The target is a Dabb family protein from Candidatus Egerieicola.

Target sequence: MVQHFLLWRFTDEIRAGDTAPYLEQIADSVATLSQIPQVLSAGIRPLLPGGEWDFLFCVTVQDITQIPVYQNHPLHQAHQKRCQDWLVKRTAFDVQVLDNE

Starting nanobody, the binder (both chains are numbered sequentially, without an antibody scheme): QVQLQESGGGLVQAGESLRLSCAASGGTSSLLIMGWFRQAPGKEREFVASISVSSGKSYAMDFVKGRFTISRDNSKNTLYLQMNSLKPEDTAVYYCAAYSAYDYDDDDDPFRYWGQGTQVTVSS

Computed backbone of the complex, before any changes:
């Protein structure tokens, strides 16, 4: 299994205020990605404050060839449209899930 | 810098076959996935198929599954798309693309390298 991780940063406007309502809406939006057949799981984890990044996104797929499948799925496009105006910056990495995990 | 060059496009009749090629050159050791996308006039670019560079495992979207086969020749750094039973709906510009490891300031598109495209036209 492969996990596709993204770190995300909110706009400075959102960071200056209460981020909890945005995190709740993003978590709800991310939950819709589980309807994509290749998505084994998807979720977010808010980061502790004070750093450059605000939350971690993770999606789990069977293998790396399926990352473009979920990225180009209409449900993923709808998720991006719901959230894109809140976010300014990302970085991504892919990890192998080890057999005994 | 990875460079991708497509070839093999053309005009064919419905039911016929084409084989697209994509030659990869440059720093190809950082690539994780190679793939094919297509874009019909006036439509959004859509993902077609992908292959893992390291394992050779592949995936194709349902709308082409059983008709299109993606493959790669490691010795020639060449990606292929075998397109069988072509339909007028398959008419598009086909792009070769490569997915590489990210850095911290990556752009919105995870496929960092793109070919110029090759036209496939399927007449009824």
């Amino acid at each position: 299994m492969v996990q596709h991780f993204l770190l995300w940063r909110f706009t400075d406007e959102i960071r200056a205020g209460d981020t909890a309502p945005y995190l709740e809406q993003i978590a709800d939006s991310v939950a819709t990605l589980s309807q994509i057949p290749q998505v084994l799981s998807a979720g977010i984890r808010p980061l502790l404050p004070g750093g450059e990044w605000d939350f971690l996104f993770c999606v789990t797929v069977q293998d790396i060839t399926q990352i473009p499948v979920y990225q180009n799925h209409p449900l993923h496009q709808a998720h991006q449209k719901r959230c894109q105006d809140w976010l300014v910056k990302r970085t991504a990495f892919d990890v192998q899930v080890l057999d005994n995990e | 810098q990875v460079q991708l060059q497509e070839s093999g496009g053309g005009l064919v009749q419905a039911g016929e076959s084409l084989r697209l090629s994509c030659a990869a050159s440059g720093g190809t050791s950082s690539l994780l996935i190679m793939g094919w996308f297509r874009q019909a006039p006036g439509k959004e670019r859509e993902f077609v198929a992908s292959i893992s560079v390291s394992s050779g495992k592949s995936y194709a979207m349902d709308f082409v599954k059983g008709r299109f086969t993606i493959s790669r020749d490691n010795s020639k750094n060449t990606l292929y798309l075998q397109m069988n039973s072509l339909k007028p709906e398959d008419t598009a510009v086909y792009y070769c693309a490569a997915y590489s490891a990210y850095d911290y300031d990556d752009d919105d598109d995870p496929f960092r390298y793109w070919g110029q495209g090759t036209q496939v036209t399927v007449s009824s």

Every structure and binding effect described here is computed, and however plausible, none has been measured.

The first mutant carries I33Y in the binder's CDR1, and its predicted affinity is lower than that of the starting design. Neither version settles into a reliable position on the target, so there are no contacts to explain the difference. The starting design serves as the baseline.

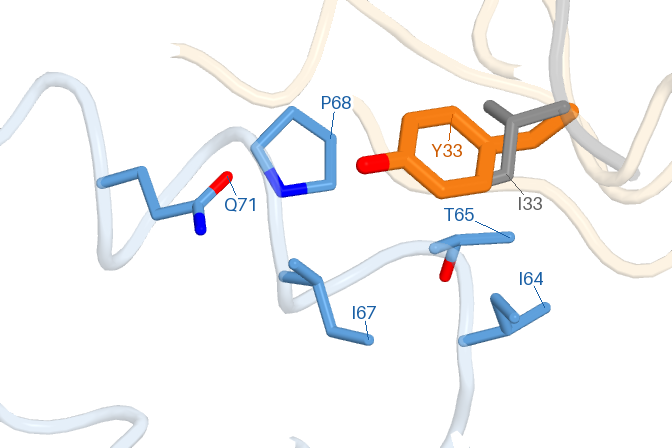
I33Y near target residues I64, T65 and P68, with the old side chain in gray, the new one in orange and the target in blue. Only one of the repeated predictions is pictured each time, with dashes for its possible hydrogen bonds; the description keeps to bonds found in a majority of the models.

With S50L in CDR2, computed binding goes down. A small polar side chain becomes a larger hydrophobic one, but the binder's placement is uncertain with either, and the cause cannot be traced. S50 stays.

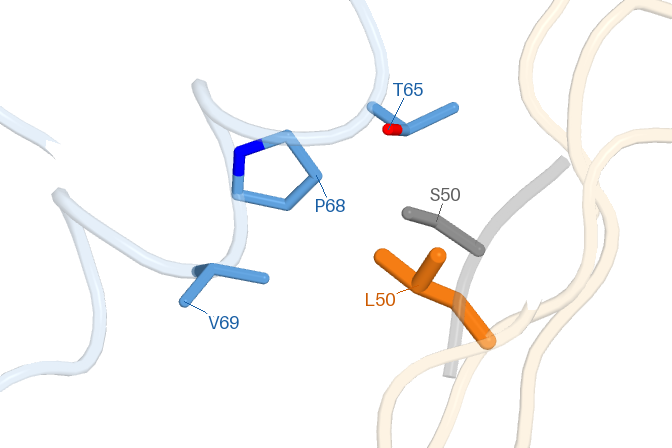
S50L beside target residues T65, P68 and V69.

The next mutant combines S50E and Y59R, both in CDR2. Predicted affinity is lower than the baseline's. The pair introduces a negative and a positive charge, still without a dependable binding geometry, and their effects cannot be separated. Neither is kept.

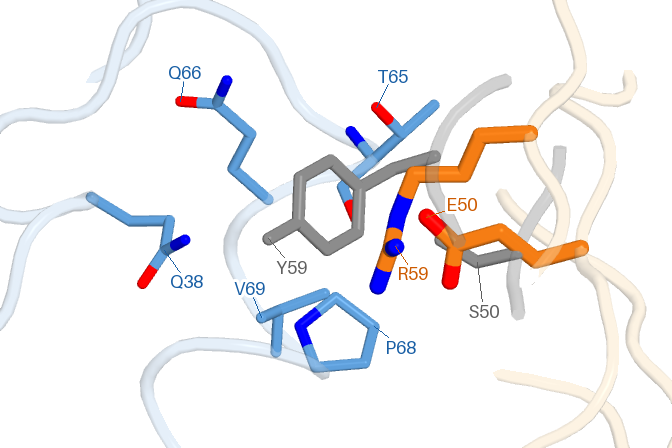
S50E and Y59R with target residues Q38, T65, Q66, P68 and V69.

I33L in CDR1 comes together with Y102G in CDR3, and computed binding goes up. The binder now takes a defined position, with its L33 resting against I64, T65 and P68 of a target helix. Leucine is the same size as isoleucine but branches farther from the backbone, which may suit this largely nonpolar patch. The binder's G102 makes no lasting contact, so any benefit there would be indirect. This mutant alone cannot divide the credit, and both replacements enter the baseline.

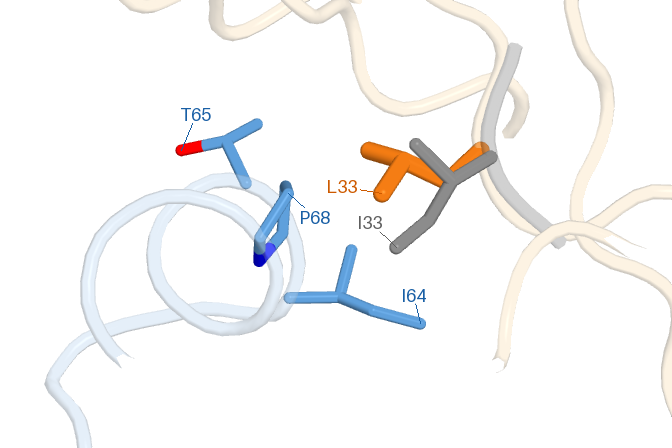
I33L against target residues I64, T65 and P68.

D107Y, in CDR3, leaves predicted affinity about the same. The aspartate only grazes target R90. The tyrosine lies against target W8 and Q80 and hydrogen-bonds to H79, while its backbone bonds to Q80 and R90. Elsewhere, the binder's Y59 loses a hydrogen bond to target Q38. The new contacts bring no net gain, perhaps because the rearrangement has costs of its own, and D107 is retained.

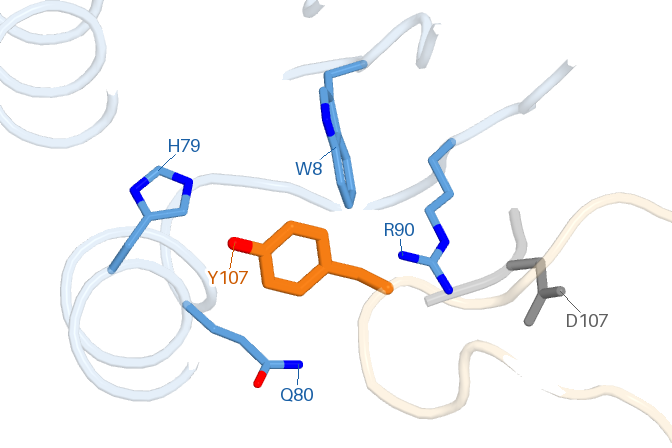
D107Y with target residues W8, H79, Q80 and R90, the baseline laid onto the mutant's pose.

Replacing a CDR3 proline, P110E, gives higher predicted affinity. The proline sits against Q71 on the target helix. The glutamate reaches the target's strands instead, where it forms a salt bridge with R90 and both touches and hydrogen-bonds to H4. A carboxylate is a natural partner for neighboring arginine and histidine side chains, and this pairing probably accounts for the gain. E110 joins the baseline.

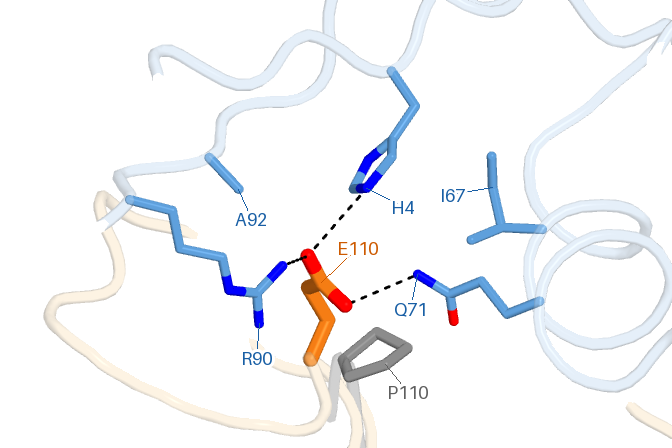
P110E among target residues H4, Q71 and R90.

When L33F in CDR1 is paired with D106Y in CDR3, computed binding goes down sharply. In the baseline, the binder's L33 covers target I64, T65 and P68, and its D106 shares a backbone-to-backbone hydrogen bond with target R90. The mutant can no longer be placed reliably. An aromatic ring may fit poorly at 33, as the earlier I33Y also suggests, but D106Y could equally be responsible. Both are discarded.

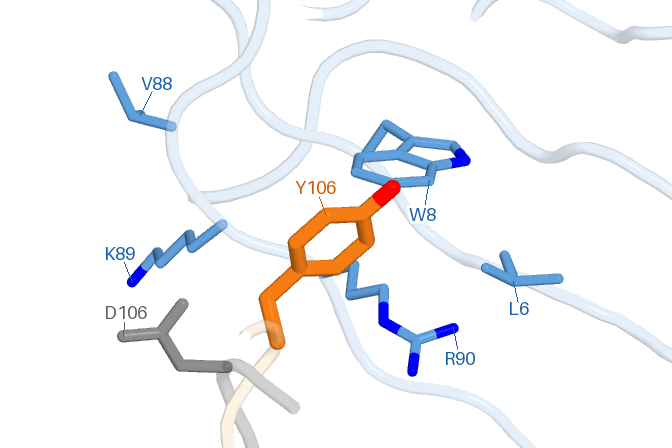
D106Y near target residues W8, K89 and R90, the mutant laid onto the baseline's pose.

The CDR2 replacements S50D and S58G together give much lower predicted affinity. Beforehand, the binder's S50 hydrogen-bonds to the backbone of target T65, and its S58 brushes the same residue. Afterward there is no trustworthy complex. Every replacement tried at 50 so far is larger than serine, so crowding is a possible cause, though a glycine at 58 could also loosen the loop. The baseline keeps both serines.

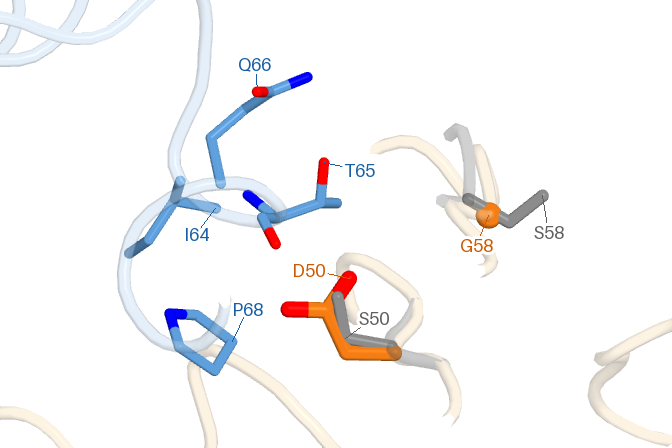
S50D and S58G near target residues T65, Q66 and P68, the mutant laid onto the baseline's pose.

D103E lengthens an acidic CDR3 side chain, and computed binding hardly moves. The aspartate skims target T91, A92 and F93, and the glutamate skims T91 and A92. With the charge unchanged and no firm partner for either, the extra methylene seems to matter little. D103 remains.

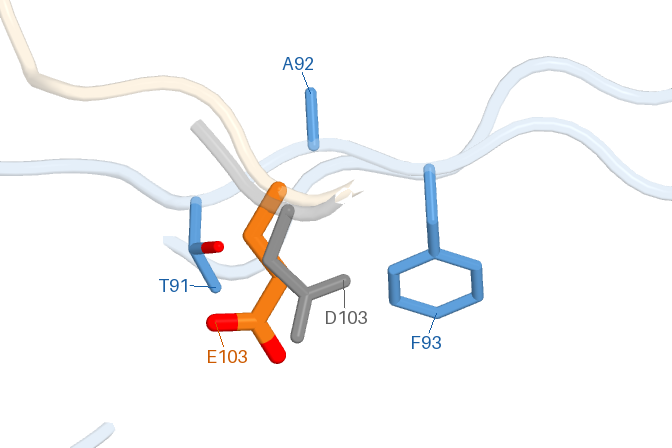
D103E alongside target residues T91, A92 and F93.

For Y99H, also in CDR3, predicted affinity is roughly level with the baseline. The tyrosine leans on target I67 and D94 and hydrogen-bonds to D94, whereas the shorter histidine only just reaches I64 and D94. The binder's E110 gives up its interactions with target H4 and R90 and moves against I67. Meanwhile, binder Y104 meets target F93 and binder D108 meets target R90. These new contacts may offset the losses, but the replacement is not adopted.

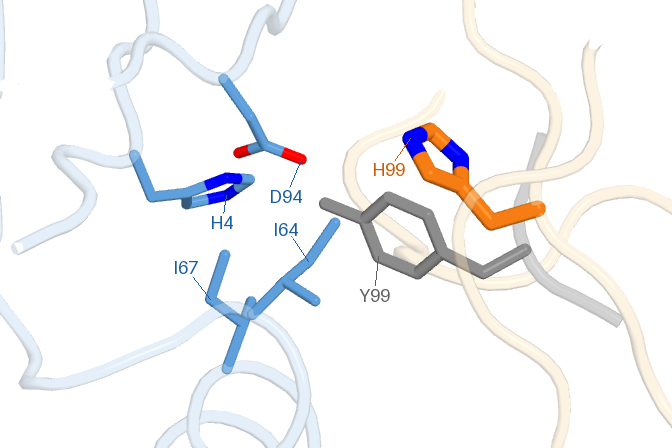
Y99H with target residues H4, I64, I67 and D94.

G102Y restores the original CDR3 tyrosine, and computed binding goes down. The glycine lightly touches target A92. The tyrosine finds no consistent partner, and the binder's E110 loses its contact and hydrogen bond with target H4. This reversal isolates position 102 and shows that glycine helps in the current baseline, possibly by letting CDR3 bend so that E110 sits well. G102 stays.

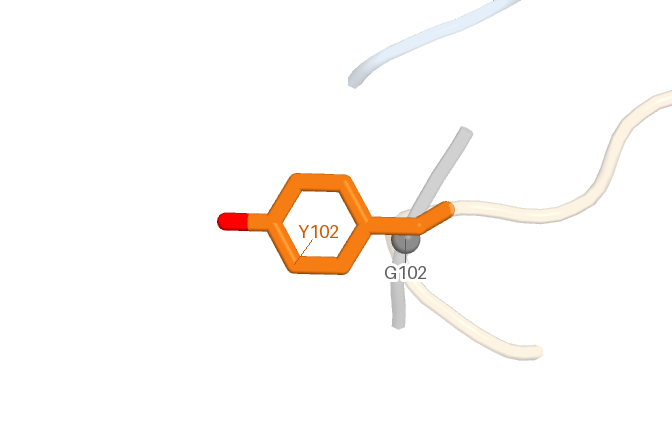
G102Y, with no target residue close enough to be drawn.

With Y59G in CDR2, predicted affinity is higher. The tyrosine lies across target Q66 and V69, while the glycine makes only glancing contact with those residues and T65. The binder's framework residue M61 now rests on target N72, and its S50 loses the hydrogen bond to the T65 backbone. Removing the ring may let the framework settle closer to the helix, so even a side chain that touches the target can be in the way. G59 is carried forward.

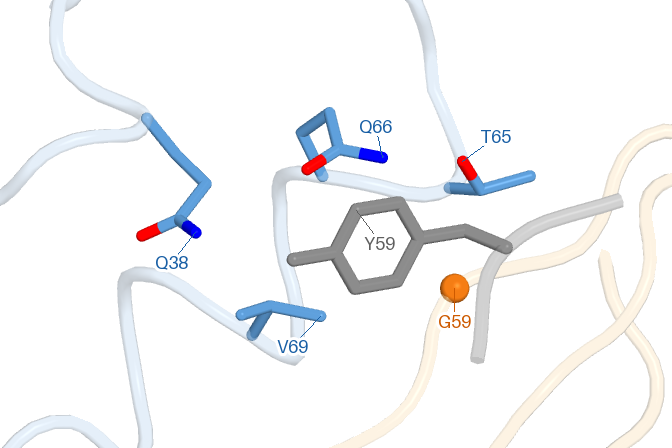
Y59G next to target residues T65, Q66 and V69.

The CDR3 replacement Y104R produces no clear change in computed binding. The tyrosine is in faint contact with target T91. The arginine lies against target A92, makes a backbone-to-backbone hydrogen bond with it, and forms a salt bridge with D94. The contacts look better and do not explain the flat result, although charged groups generally pay a price for leaving water. The baseline keeps Y104.

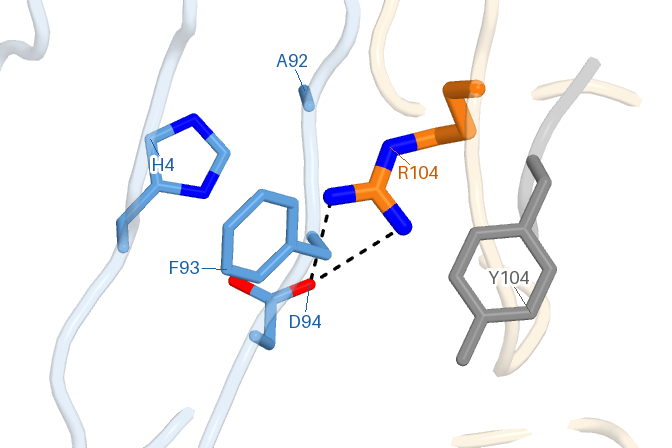
Y104R with target residues A92, F93 and D94, the baseline laid onto the mutant's pose.

Y99V comes next, and predicted affinity is far lower. In this baseline, the binder's Y99 spans target I64, I67 and D94 and hydrogen-bonds to D94, linking the helix and strand surfaces. Valine holds none of these contacts, and the binder's E110 no longer rests against target H4. Binder S50 regains its bond to the target T65 backbone, binder Y104 meets target D94, and binder D108 forms a salt bridge with target R90, but these do not compensate. Since histidine was tolerated earlier, a ring with some reach may matter more than the particular hydrogen bond. Y99 is retained.

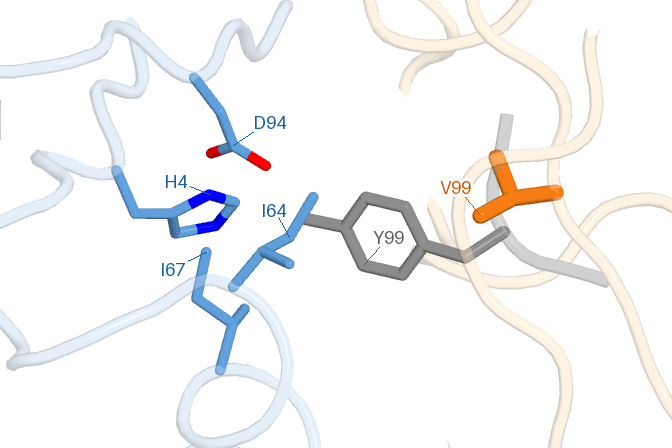
Y99V facing target residues H4, I64, I67 and D94.

D107Y is tried again, now with E110 and G59 present, and computed binding is essentially unchanged. This time neither aspartate nor tyrosine keeps hold of the target. The contacts the tyrosine made earlier evidently depend on the rest of the binder. D107 stays.

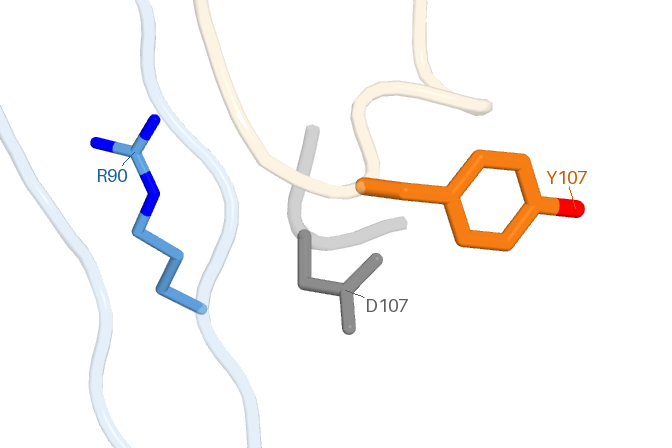
D107Y near target residue R90.

F111Y adds a single hydroxyl in CDR3, and computed binding goes down steeply. Both rings sit against target P68, but in the mutant the binder's Y99 loses its packing with target I67 and D94, while binder D106 gains a contact with target R90. The hydroxyl has no hydrogen-bond partner on the target and may force nearby side chains out of place. F111 is kept.

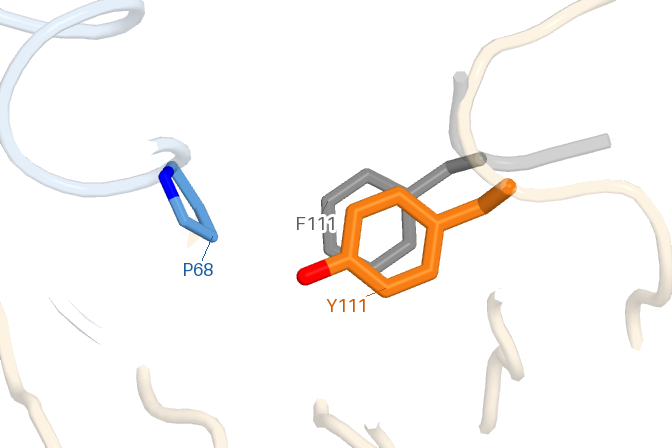
F111Y against target residue P68.

S50L returns on the current baseline and gives much lower predicted affinity. The serine only brushes target T65 and P68, yet with leucine the binder loses its defined position. Because the baseline already lacks the S50 hydrogen bond, a shortage of room is the likelier explanation, and it also fits the mutants containing glutamate or aspartate here. S50 remains.

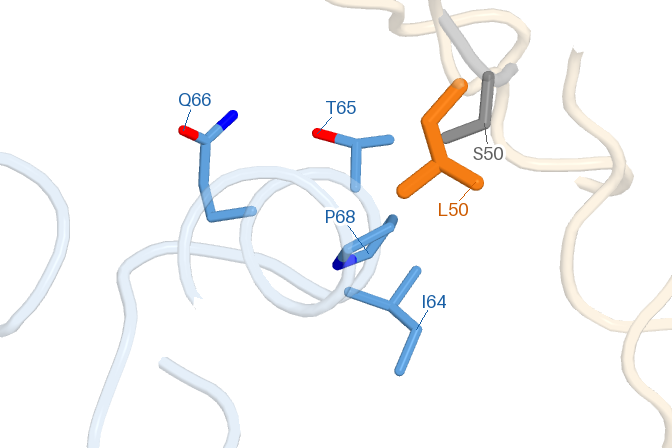
S50L near target residues T65 and P68, the mutant laid onto the baseline's pose.

A mutant with both Y99G and D107E in CDR3 has lower predicted affinity. Glycine gives up the tyrosine's contacts with target I64, I67 and D94, and the binder's E110 again slips off target H4. Binder E107 just reaches target R90, which D107 does not. Binder S50 bonds to the target T65 backbone, the backbone of binder Y104 bonds to target T91, and binder D109 forms a salt bridge with target R90. Losing the ring is the probable cause, given Y99V, though the replacements are not separated and the contacts do not explain why this decline is smaller. Neither is adopted.

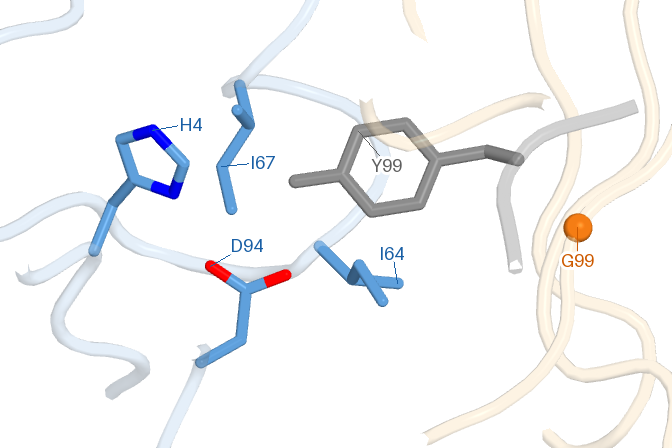
Y99G with target residues H4, I64, I67 and D94.

S58T in CDR2 is combined with E110Y in CDR3, and computed binding goes down. Threonine, like serine, only skims target T65 and Q66. The binder's Y110 touches target H4, I67, Q71 and D94 and hydrogen-bonds to D94, but lacks the glutamate's salt bridge with R90 and hydrogen bond to H4. Binder Y99 also loses its packing with target I67 and D94, suggesting that the two tyrosines compete for the same surface. This points toward E110Y without clearing S58T, and the baseline stands.

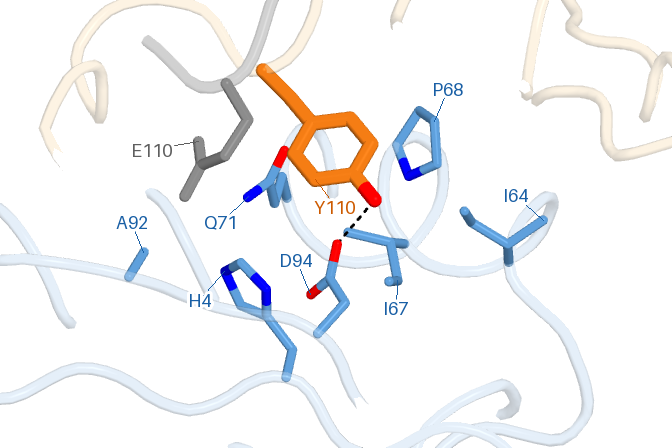
E110Y among target residues H4, I67, Q71 and D94.

The best design overall carries I33L, Y59G, Y102G and P110E. Its predicted affinity is far higher than that of the starting nanobody, and its interface is modelled with moderate confidence.

Final sequence: QVQLQESGGGLVQAGESLRLSCAASGGTSSLLLMGWFRQAPGKEREFVASISVSSGKSGAMDFVKGRFTISRDNSKNTLYLQMNSLKPEDTAVYYCAAYSAGDYDDDDDEFRYWGQGTQVTVSS

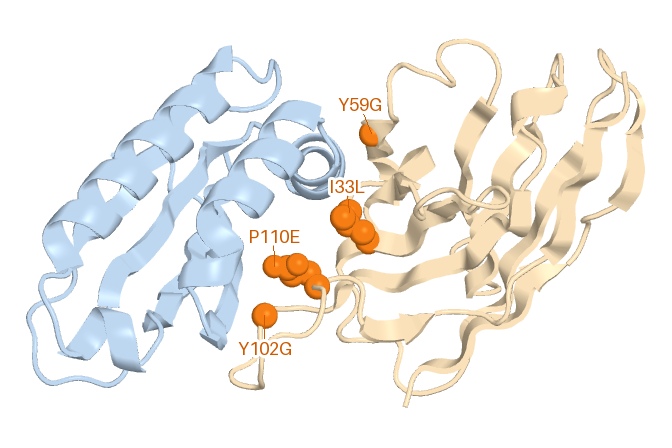
The final complex, with the target in pale blue, the binder in pale orange and the side chains that differ from the start as orange spheres.

The predictions favor a binder that covers the target helix from I64 to N72 with hydrophobic side chains and meets the adjoining strands with polar ones. On the helix, binder L32 and L33 cover target I64, with L33 extending to T65 and P68. Binder F111 rests on target P68, and the framework's F47 and M61 cover target V69 and N72, with F47 also touching P68. On the strands, an acidic residue at binder position 110 suits target H4 and R90, and the backbone of binder D108 also bonds to R90. Between these surfaces, binder position 99 favors a ring such as tyrosine, which reaches target I64, I67 and D94.

The predictions also favor leaving room, with serine at binder position 50 and glycine at 59 and 102. They argue against a larger side chain at 50, a small one at 99 and a hydroxyl on the ring at 111, and less firmly against aromatic residues at 33 and 110. The replacements tried singly at 103, 104 and 107 offer no predicted gain, even when they add contacts.